The target is a tail terminator protein from Streptomyces, with this sequence: MSFLPDVVDGLARLLDEQDIGTYRPDGLYAEGETAITDTVMPEAPDRAIVLTAYPVQESATLTDTVLAVQVRTRAGPDPREAAALDDDVFAVLQSLGPRTFGSARVSLIYRFSAASLGTDANGRHERTSNYRVRAHRPHPRLE

The starting binder is a 113-residue nanobody: DVQLQASGGGSVQAGGSLRLSCVASQNIDFGIEGGWYRQVPGSQRERVALIFYGGTEYAGSVEGRFTISRDNAKNSIYLQMNNLKPEDSAVYYCRALGDREYWGQGTQVTVSS

Backbone model:
């Protein structure tokens, strides 16, 4: 089914609900917004939170799984802005307990790494934070 | 402990090409974040190219000339550098992010006019 997209969609909506940014999966972002996107770093606005899910551990016989979500944050030329945005995301996601996002049942989220990514071609600072996500992944051939 | 070994540097005339390699000593998923940075003495280390599960990104000064790639089977990333300019002369460092930040020891690239 849509396990990884459901996890990203759920986390993005949660960040939007907490006023960390604006999530418009099928729309456009205005200047001055903080864009929350799935996978693709937008050219604009300057402030962005990009969520990319990837698998870490999967079981052929169990629906328990470990995946990760990379959260890239970008802001302007002041590196403290991207760091603050990264911290805002951490405050929402770190130690998030049981939740259901569409077909995915997430039991625990925690950050396992973070670093600066330097600046992009336009001098905007970026950071990356990687979260481990323990979840229950439904599969047609498993119960 | 993970160690990154960068290689493939050397001297070349302007317009030439080089291919840098970075090999990890243990399994590391460069798809999380792999990259190449460069540093000229007296300057800060600058981002050259990144590779993620979501794609690749380049510094504006190298876009169209450099290509980052990944070979997970060999625990390696590469930087193909074409149409080299004297401004590209630097020590090039590979970087990976796993449980922490890992850096290679660097490989010197020298481009003469």
């Amino acid at each position: 089914m849509s396990f990884l997209p459901d996890v990203v969609d759920g986390l993005a909506r949660l960040l939007d609900e907490q006023d960390i940014g604006t999530y418009r999966p099928d729309g456009l972002y205005a200047e001055g917004e903080t864009a929350i996107t799935d996978t693709v770093m937008p050219e604009a606005p300057d402030r962005a939170i990009v969520l990319t899910a990837y698998p870490v551990q999967e079981s052929a016989t169990l629906t328990d799984t470990v995946l990760a979500v990379q959260v890239r944050t970008r802001a302007g030329p002041d590196p403290r802005e991207a760091a603050a945005l990264d911290d805002d995301v951490f405050a929402v996601l770190q130690s998030l307990g049981p939740r259901t996002f569409g077909s995915a049942r997430v039991s625990l989220i925690y950050r396992f790494s973070a670093a600066s990514l330097g600046t992009d071609a336009n001098g905007r600072h970026e950071r990356t934070s990687n979260y481990r996500v323990r979840a229950h992944r439904p599969h047609p051939r498993l119960e | 402990d993970v160690q990154l070994q960068a290689s493939g540097g050397g001297s070349v005339q302007a317009g030439g090409s080089l291919r840098l390699s970075c090999v990890a000593s243990q399994n590391i998923d460069f798809g999380i974040e792999g990259g190449w940075y460069r540093q000229v003495p007296g300057s800060q280390r600058e981002r050259v190219a990144l590779i993620f599960y979501g794609g690749t990104e380049y510094a504006g000064s190298v876009e169209g000339r450099f290509t980052i790639s990944r070979d997970n089977a060999k625990n390696s990333i590469y930087l193909q550098m074409n149409n080299l300019k004297p401004e590209d002369s630097a020590v090039y460092y590979c970087r990976a992010l796993g449980d922490r930040e890992y850096w290679g020891q660097g490989t010197q690239v020298t481009v003469s006019s």

Numbering is sequential along each chain, not by an antibody scheme. All structures and outcomes here are computed predictions, and none comes from an experiment.

The nanobody sits mainly against the target's strands. Its CDR3 lies along target S113 to S116, while CDR1 and CDR2 cover target Y54, Q70, R72 and L117. Framework R47 forms a salt bridge with target E126 and hydrogen bonds to the backbone of target L117 and T119. Every mutation is in the binder, and each mutant is compared with the incumbent, the best design so far.

Problem: Binder L50, in CDR2, rests against target L117. Is the target predicted to be bound less tightly after L50D?

Solution: Yes, less tightly, and no reliable pose emerges. A short, charged aspartate is probably a poor neighbour for the target's greasy leucine.

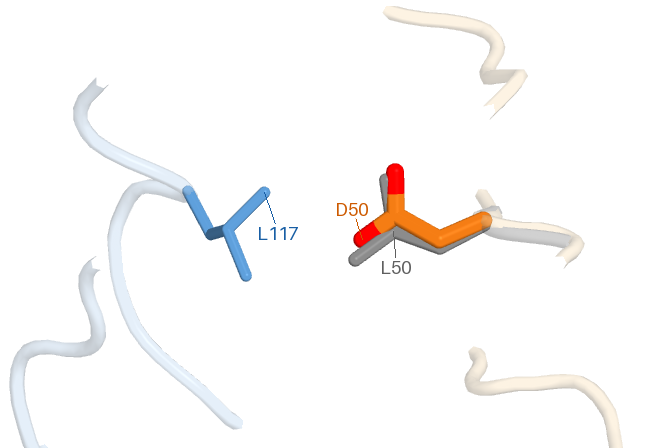
L50D, overlaid on the incumbent's pose near target L117, with old side chains gray, new ones orange and target residues blue. Throughout, dashed lines are the polar contacts of just the one model drawn; the discussion ignores those that don't recur across predictions.

Problem: Binder Y53 (CDR2) packs against target Y54, and D99 (CDR3) grazes target F112 and S113. Would Y53F+D99E be expected to hurt binding?

Solution: No, likely no real effect. F53 touches target Y54 and P55, and E99 pairs with target R132, but binder E33 and F52 lose their packing. Gains and losses may cancel.

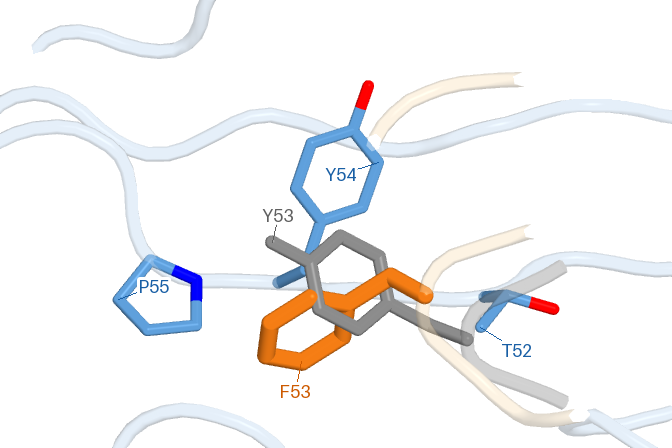
Y53F with target T52, Y54 and P55.

Problem: In CDR3, binder R95 hydrogen bonds to the backbone of target S116, and L97 lies on target S113 and A115. After R95K+L97E, does the modelled binder attach better?

Solution: No, far less well, with no dependable pose. Lysine may miss arginine's hydrogen bond, and glutamate brings charge to a packing site. Either could be responsible.

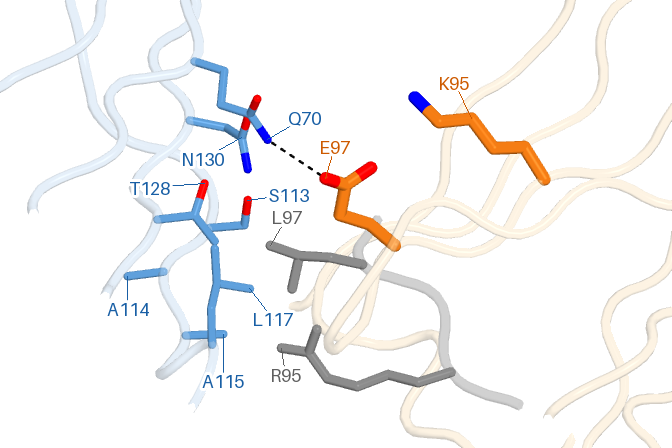
R95K+L97E with target S113, A115 and L117.

Problem: Binder Y53 meets target Y54, while neighbouring binder G54 brushes target T39 and T52. Is predicted binding better after Y53T+G54P, or not?

Solution: Not. It is worse, and the pose is uncertain. Threonine gives up the aromatic ring, and proline may force CDR2 out of a shape that glycine allows.

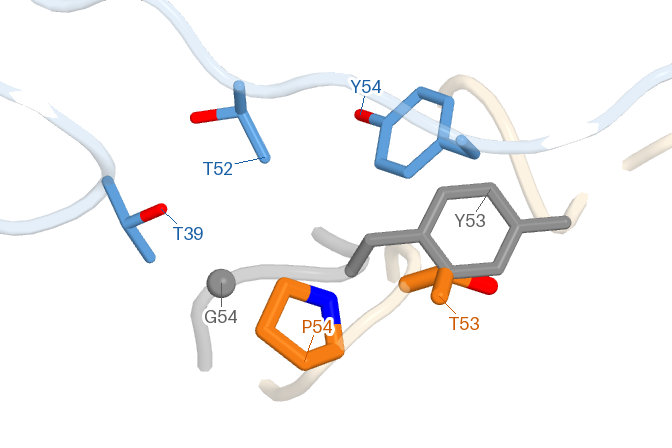
Y53T+G54P with target T39, T52 and Y54.

Problem: Binder I32 (CDR1) packs against target Y54, its backbone hydrogen bonding to target Q70. Binder E57 (CDR2) pairs with target R72, close to the like-charged target E126. Is the interaction likely to be reinforced by I32R+E57D?

Solution: No, likely undermined, with no trustworthy pose. A long, charged arginine may suit the aromatic patch badly, though the shorter acid could also contribute.

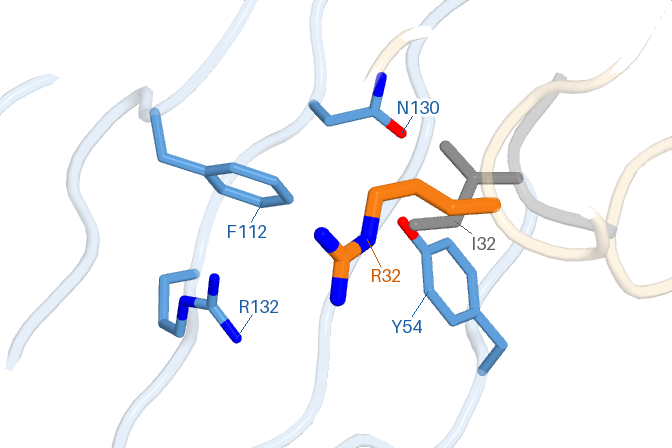
I32R with target Y54, F112 and R132.

Problem: Binder L50 touches target L117, and R95 reaches the backbone of target S116. Hypothetically, would L50E+R95V make binding worse or better?

Solution: Much worse, by prediction, and the pose is unresolved. An acid again faces the target's leucine, and valine's side chain cannot donate a hydrogen bond.

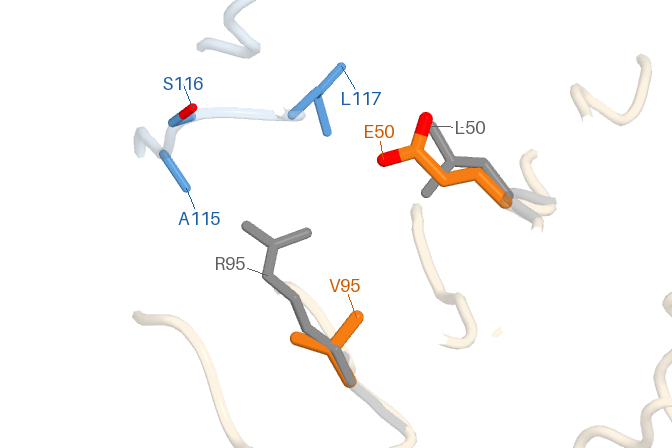
L50E+R95V, overlaid on the incumbent's pose near target A115, S116 and L117.

Problem: Binder E57 forms a salt bridge with target R72, and L97 covers target S113 and A115. Is the target predicted to be bound less tightly after E57W+L97Y?

Solution: Yes, less tightly, without a convincing pose. Tryptophan cannot keep the salt bridge, and either large ring may crowd the interface.

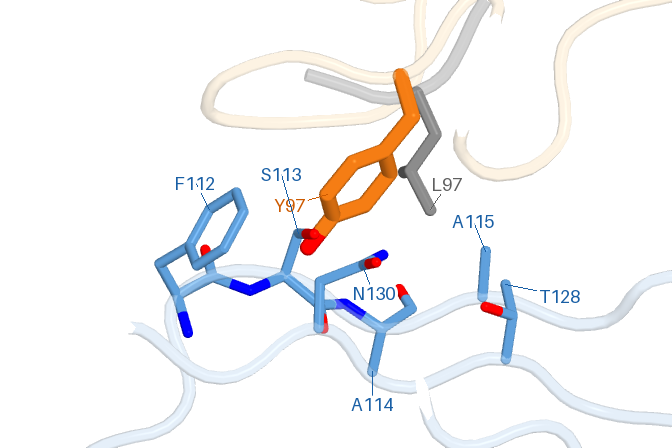
L97Y, overlaid on the incumbent's pose near target S113, A114 and A115.

Problem: Binder I32 contacts target Y54 and Q70, and G98 (CDR3) makes a backbone hydrogen bond to target S113. Would I32F+G98V be expected to hurt binding?

Solution: No, likely no real effect. F32 spreads over target Y54, A68 and F112, V98 keeps the backbone bond, and binder L97 gains target A114. The lost bond to target Q70 may offset the extra packing.

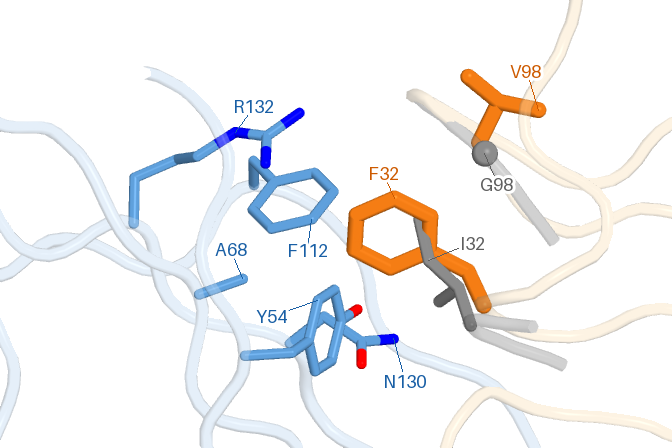
I32F+G98V with target Y54, A68 and F112.

Problem: In CDR2, binder F52 leans on target R72, and Y53 on target Y54. After F52D+Y53F, does the modelled binder attach better?

Solution: No, about as before. D52 forms a salt bridge with target R72 and a hydrogen bond to target Q70, apparently compensating for the lost ring. F53 still meets target Y54, so the hydroxyl seems dispensable.

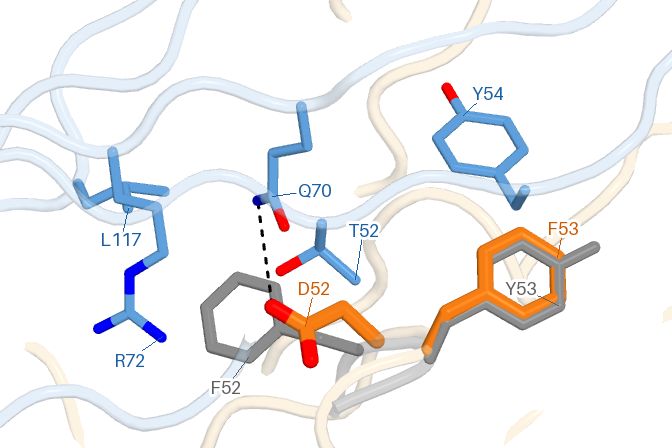
F52D+Y53F with target Y54, Q70 and R72.

Problem: Binder I32 sits against target Y54, and E57 pairs with target R72. Is predicted binding better after I32Y+E57M, or not?

Solution: Not. It is far worse, with no reliable pose. Since a ring at position 32 was tolerated earlier, the lost acid is a suspect, but so is tyrosine's added hydroxyl.

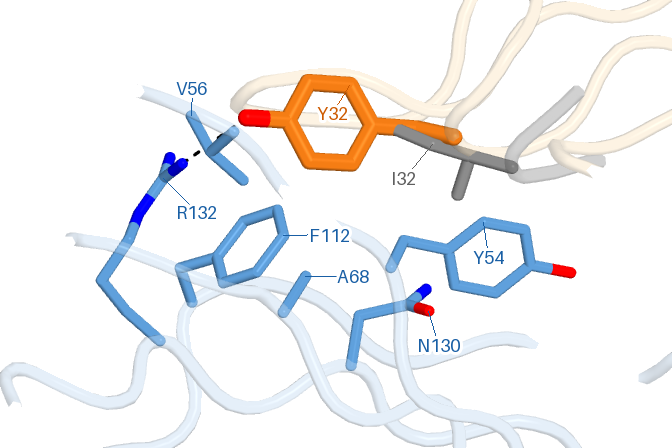
I32Y with target Y54, A68 and F112.

Problem: Binder D99 makes only glancing contact with target F112 and S113. Is the interaction likely to be reinforced by D99L?

Solution: No, likely badly undermined, and no pose is dependable. Such light contacts do not explain the loss. Glutamate was tolerated here and reached target R132, so negative charge may matter.

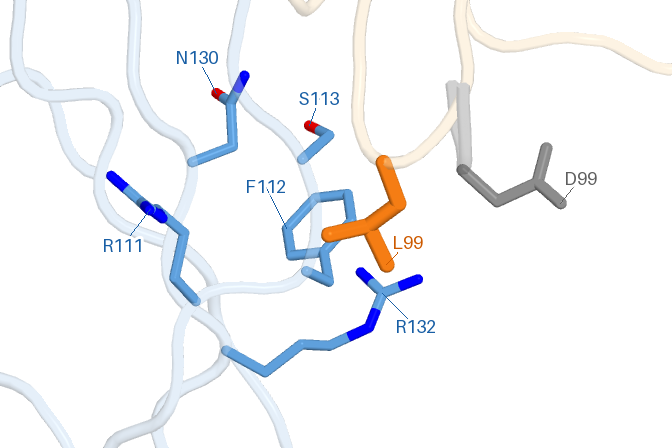
D99L, overlaid on the incumbent's pose near target F112, S113 and R132.

Problem: Binder R95 bonds to the backbone of target S116, and L97 packs against target S113 and A115. Hypothetically, would R95Y+L97S make binding worse or better?

Solution: Much worse, by prediction, with an uncertain pose. Tyrosine probably cannot mimic arginine's bond, and serine may be too small to replace leucine's packing.

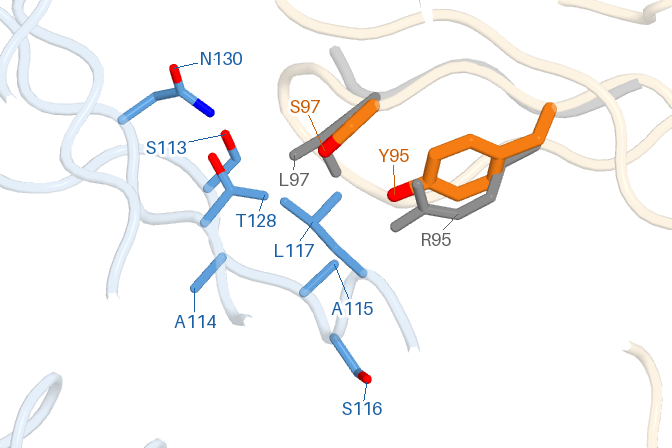
R95Y+L97S, overlaid on the incumbent's pose near target S113, A115 and S116.

Problem: Binder I32 touches target Y54 and Q70, while L97 touches target S113 and A115. Is the target predicted to be bound less tightly after I32F+L97E?

Solution: Yes, far less tightly, with no trustworthy pose. I32F was tolerated alongside G98V, so the charge at position 97 is the likelier cause.

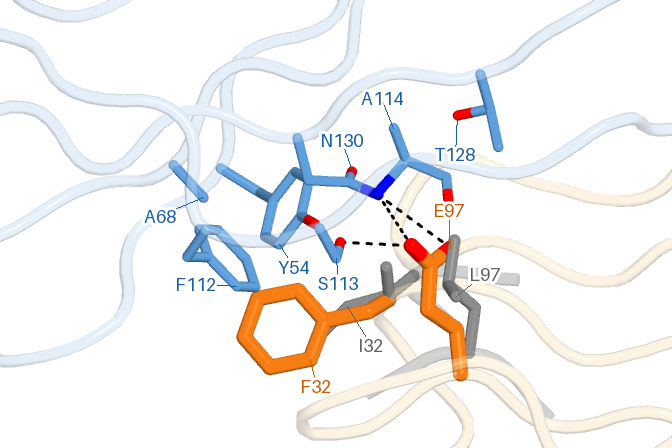
I32F+L97E with target Y54, F112 and S113.

Problem: Binder I32 rests on target Y54 and bonds to target Q70, and F52 rests on target R72. Would I32V+F52L be expected to hurt binding?

Solution: No, it should actually help, and this mutant becomes the incumbent. V32 and L52 keep the same contacts, which leaves the gain unexplained. Smaller nonpolar side chains may fit more easily, but neither mutation is tested alone.

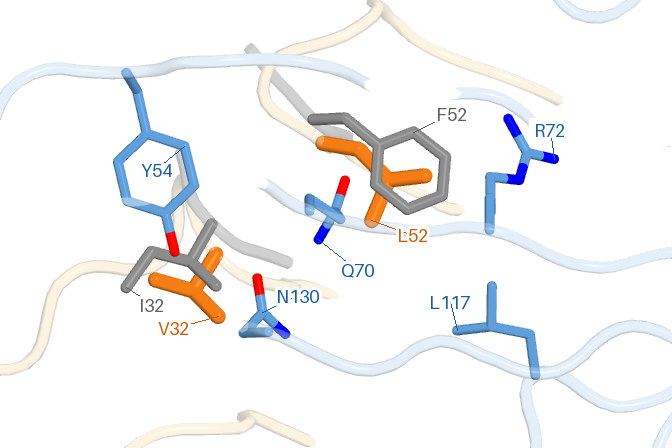
I32V+F52L with target Y54, Q70 and R72.

Problem: Binder E33, in CDR1, lies against target L117. After E33I, does the modelled binder attach better?

Solution: Yes, it attaches better, and E33I joins the incumbent. I33 packs against target L117 and T128, and binder framework Y37 gains a hydrogen bond to the backbone of target L117. Isoleucine probably suits this nonpolar spot because it spares the cost of burying a charge.

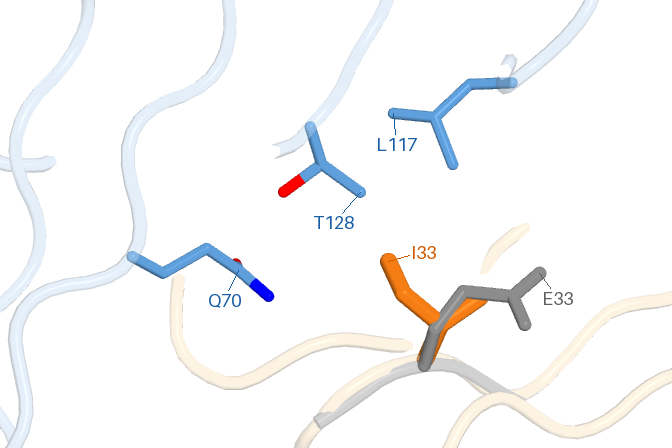
E33I with target Q70, L117 and T128.

Problem: Binder L52 packs against target R72, and R95 bonds to the backbone of target S116. Is predicted binding better after L52E+R95N, or not?

Solution: Not. It is far worse. E52 adds a salt bridge to target R72 and binder G98 regains its bond to target S113, but N95 has no lasting contact and binder Y37 loses its hydrogen bond. An acid at position 52 was tolerated earlier, so losing arginine is the likelier cause.

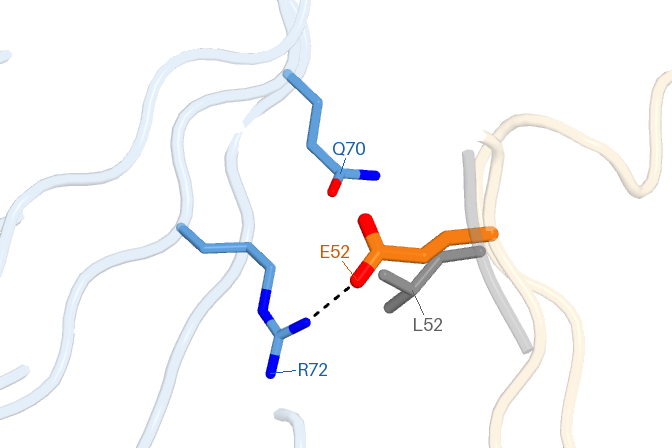
L52E with target Q70 and R72.

Problem: Binder G31 (CDR1) has no stable contact with the target, and E57 pairs with target R72 near target E126. Is the interaction likely to be reinforced by G31Q+E57D?

Solution: Yes, likely reinforced, and both mutations are kept. Q31 just brushes target Q70, while D57 keeps the salt bridge and stays near target E126. These contacts do not reveal which mutation helps, but the result points to I32R in the earlier loss with I32R+E57D.

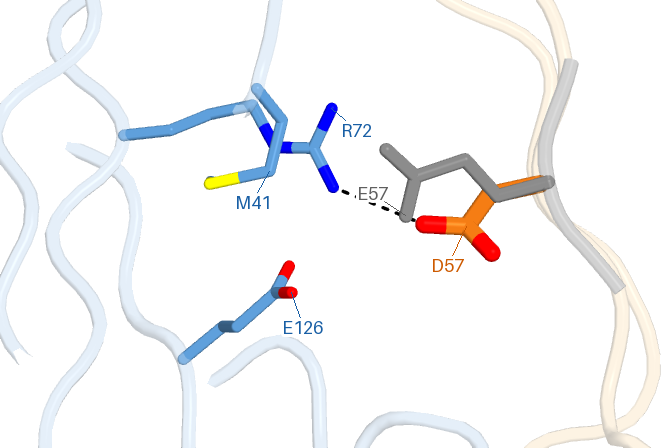
E57D with target M41, R72 and E126.

The best design overall carries G31Q+I32V+E33I+F52L+E57D. It is predicted to bind far better than the start, and its interface is modelled with confidence: DVQLQASGGGSVQAGGSLRLSCVASQNIDFQVIGGWYRQVPGSQRERVALILYGGTDYAGSVEGRFTISRDNAKNSIYLQMNNLKPEDSAVYYCRALGDREYWGQGTQVTVSS

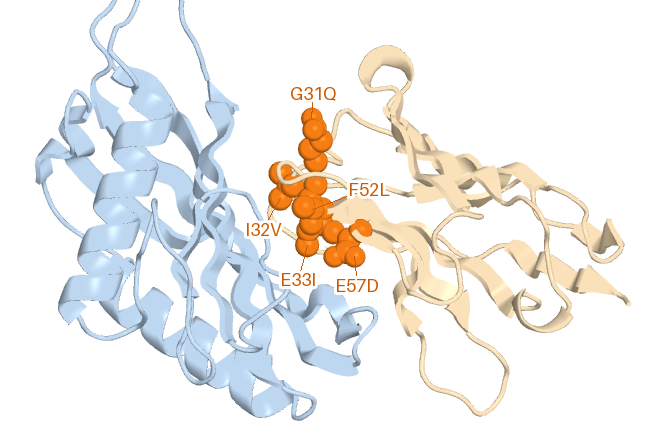
The final complex, with the target pale blue, the binder pale orange and the changed side chains as orange spheres.

The predictions favor nonpolar side chains around target L117, namely isoleucine at binder position 33 and leucine at 50, with binder Y37 and R47 bonding to that residue's backbone. At target Y54 they favor a compact valine at binder 32 and an aromatic ring at 53. Target R72 is best met by an acid at binder 57, while 52 is more forgiving. Target E126 pairs with binder R47.

In CDR3, the predictions favor keeping R95 for the backbone of target S116, L97 for target S113 and A115, and an acid at 99. They disfavor an acid at binder 50 or 97, arginine at 32, and losing the charge at 57, 95 or 99. Most of these warnings come from paired mutations, and only L50D and D99L are shown to be unfavorable alone.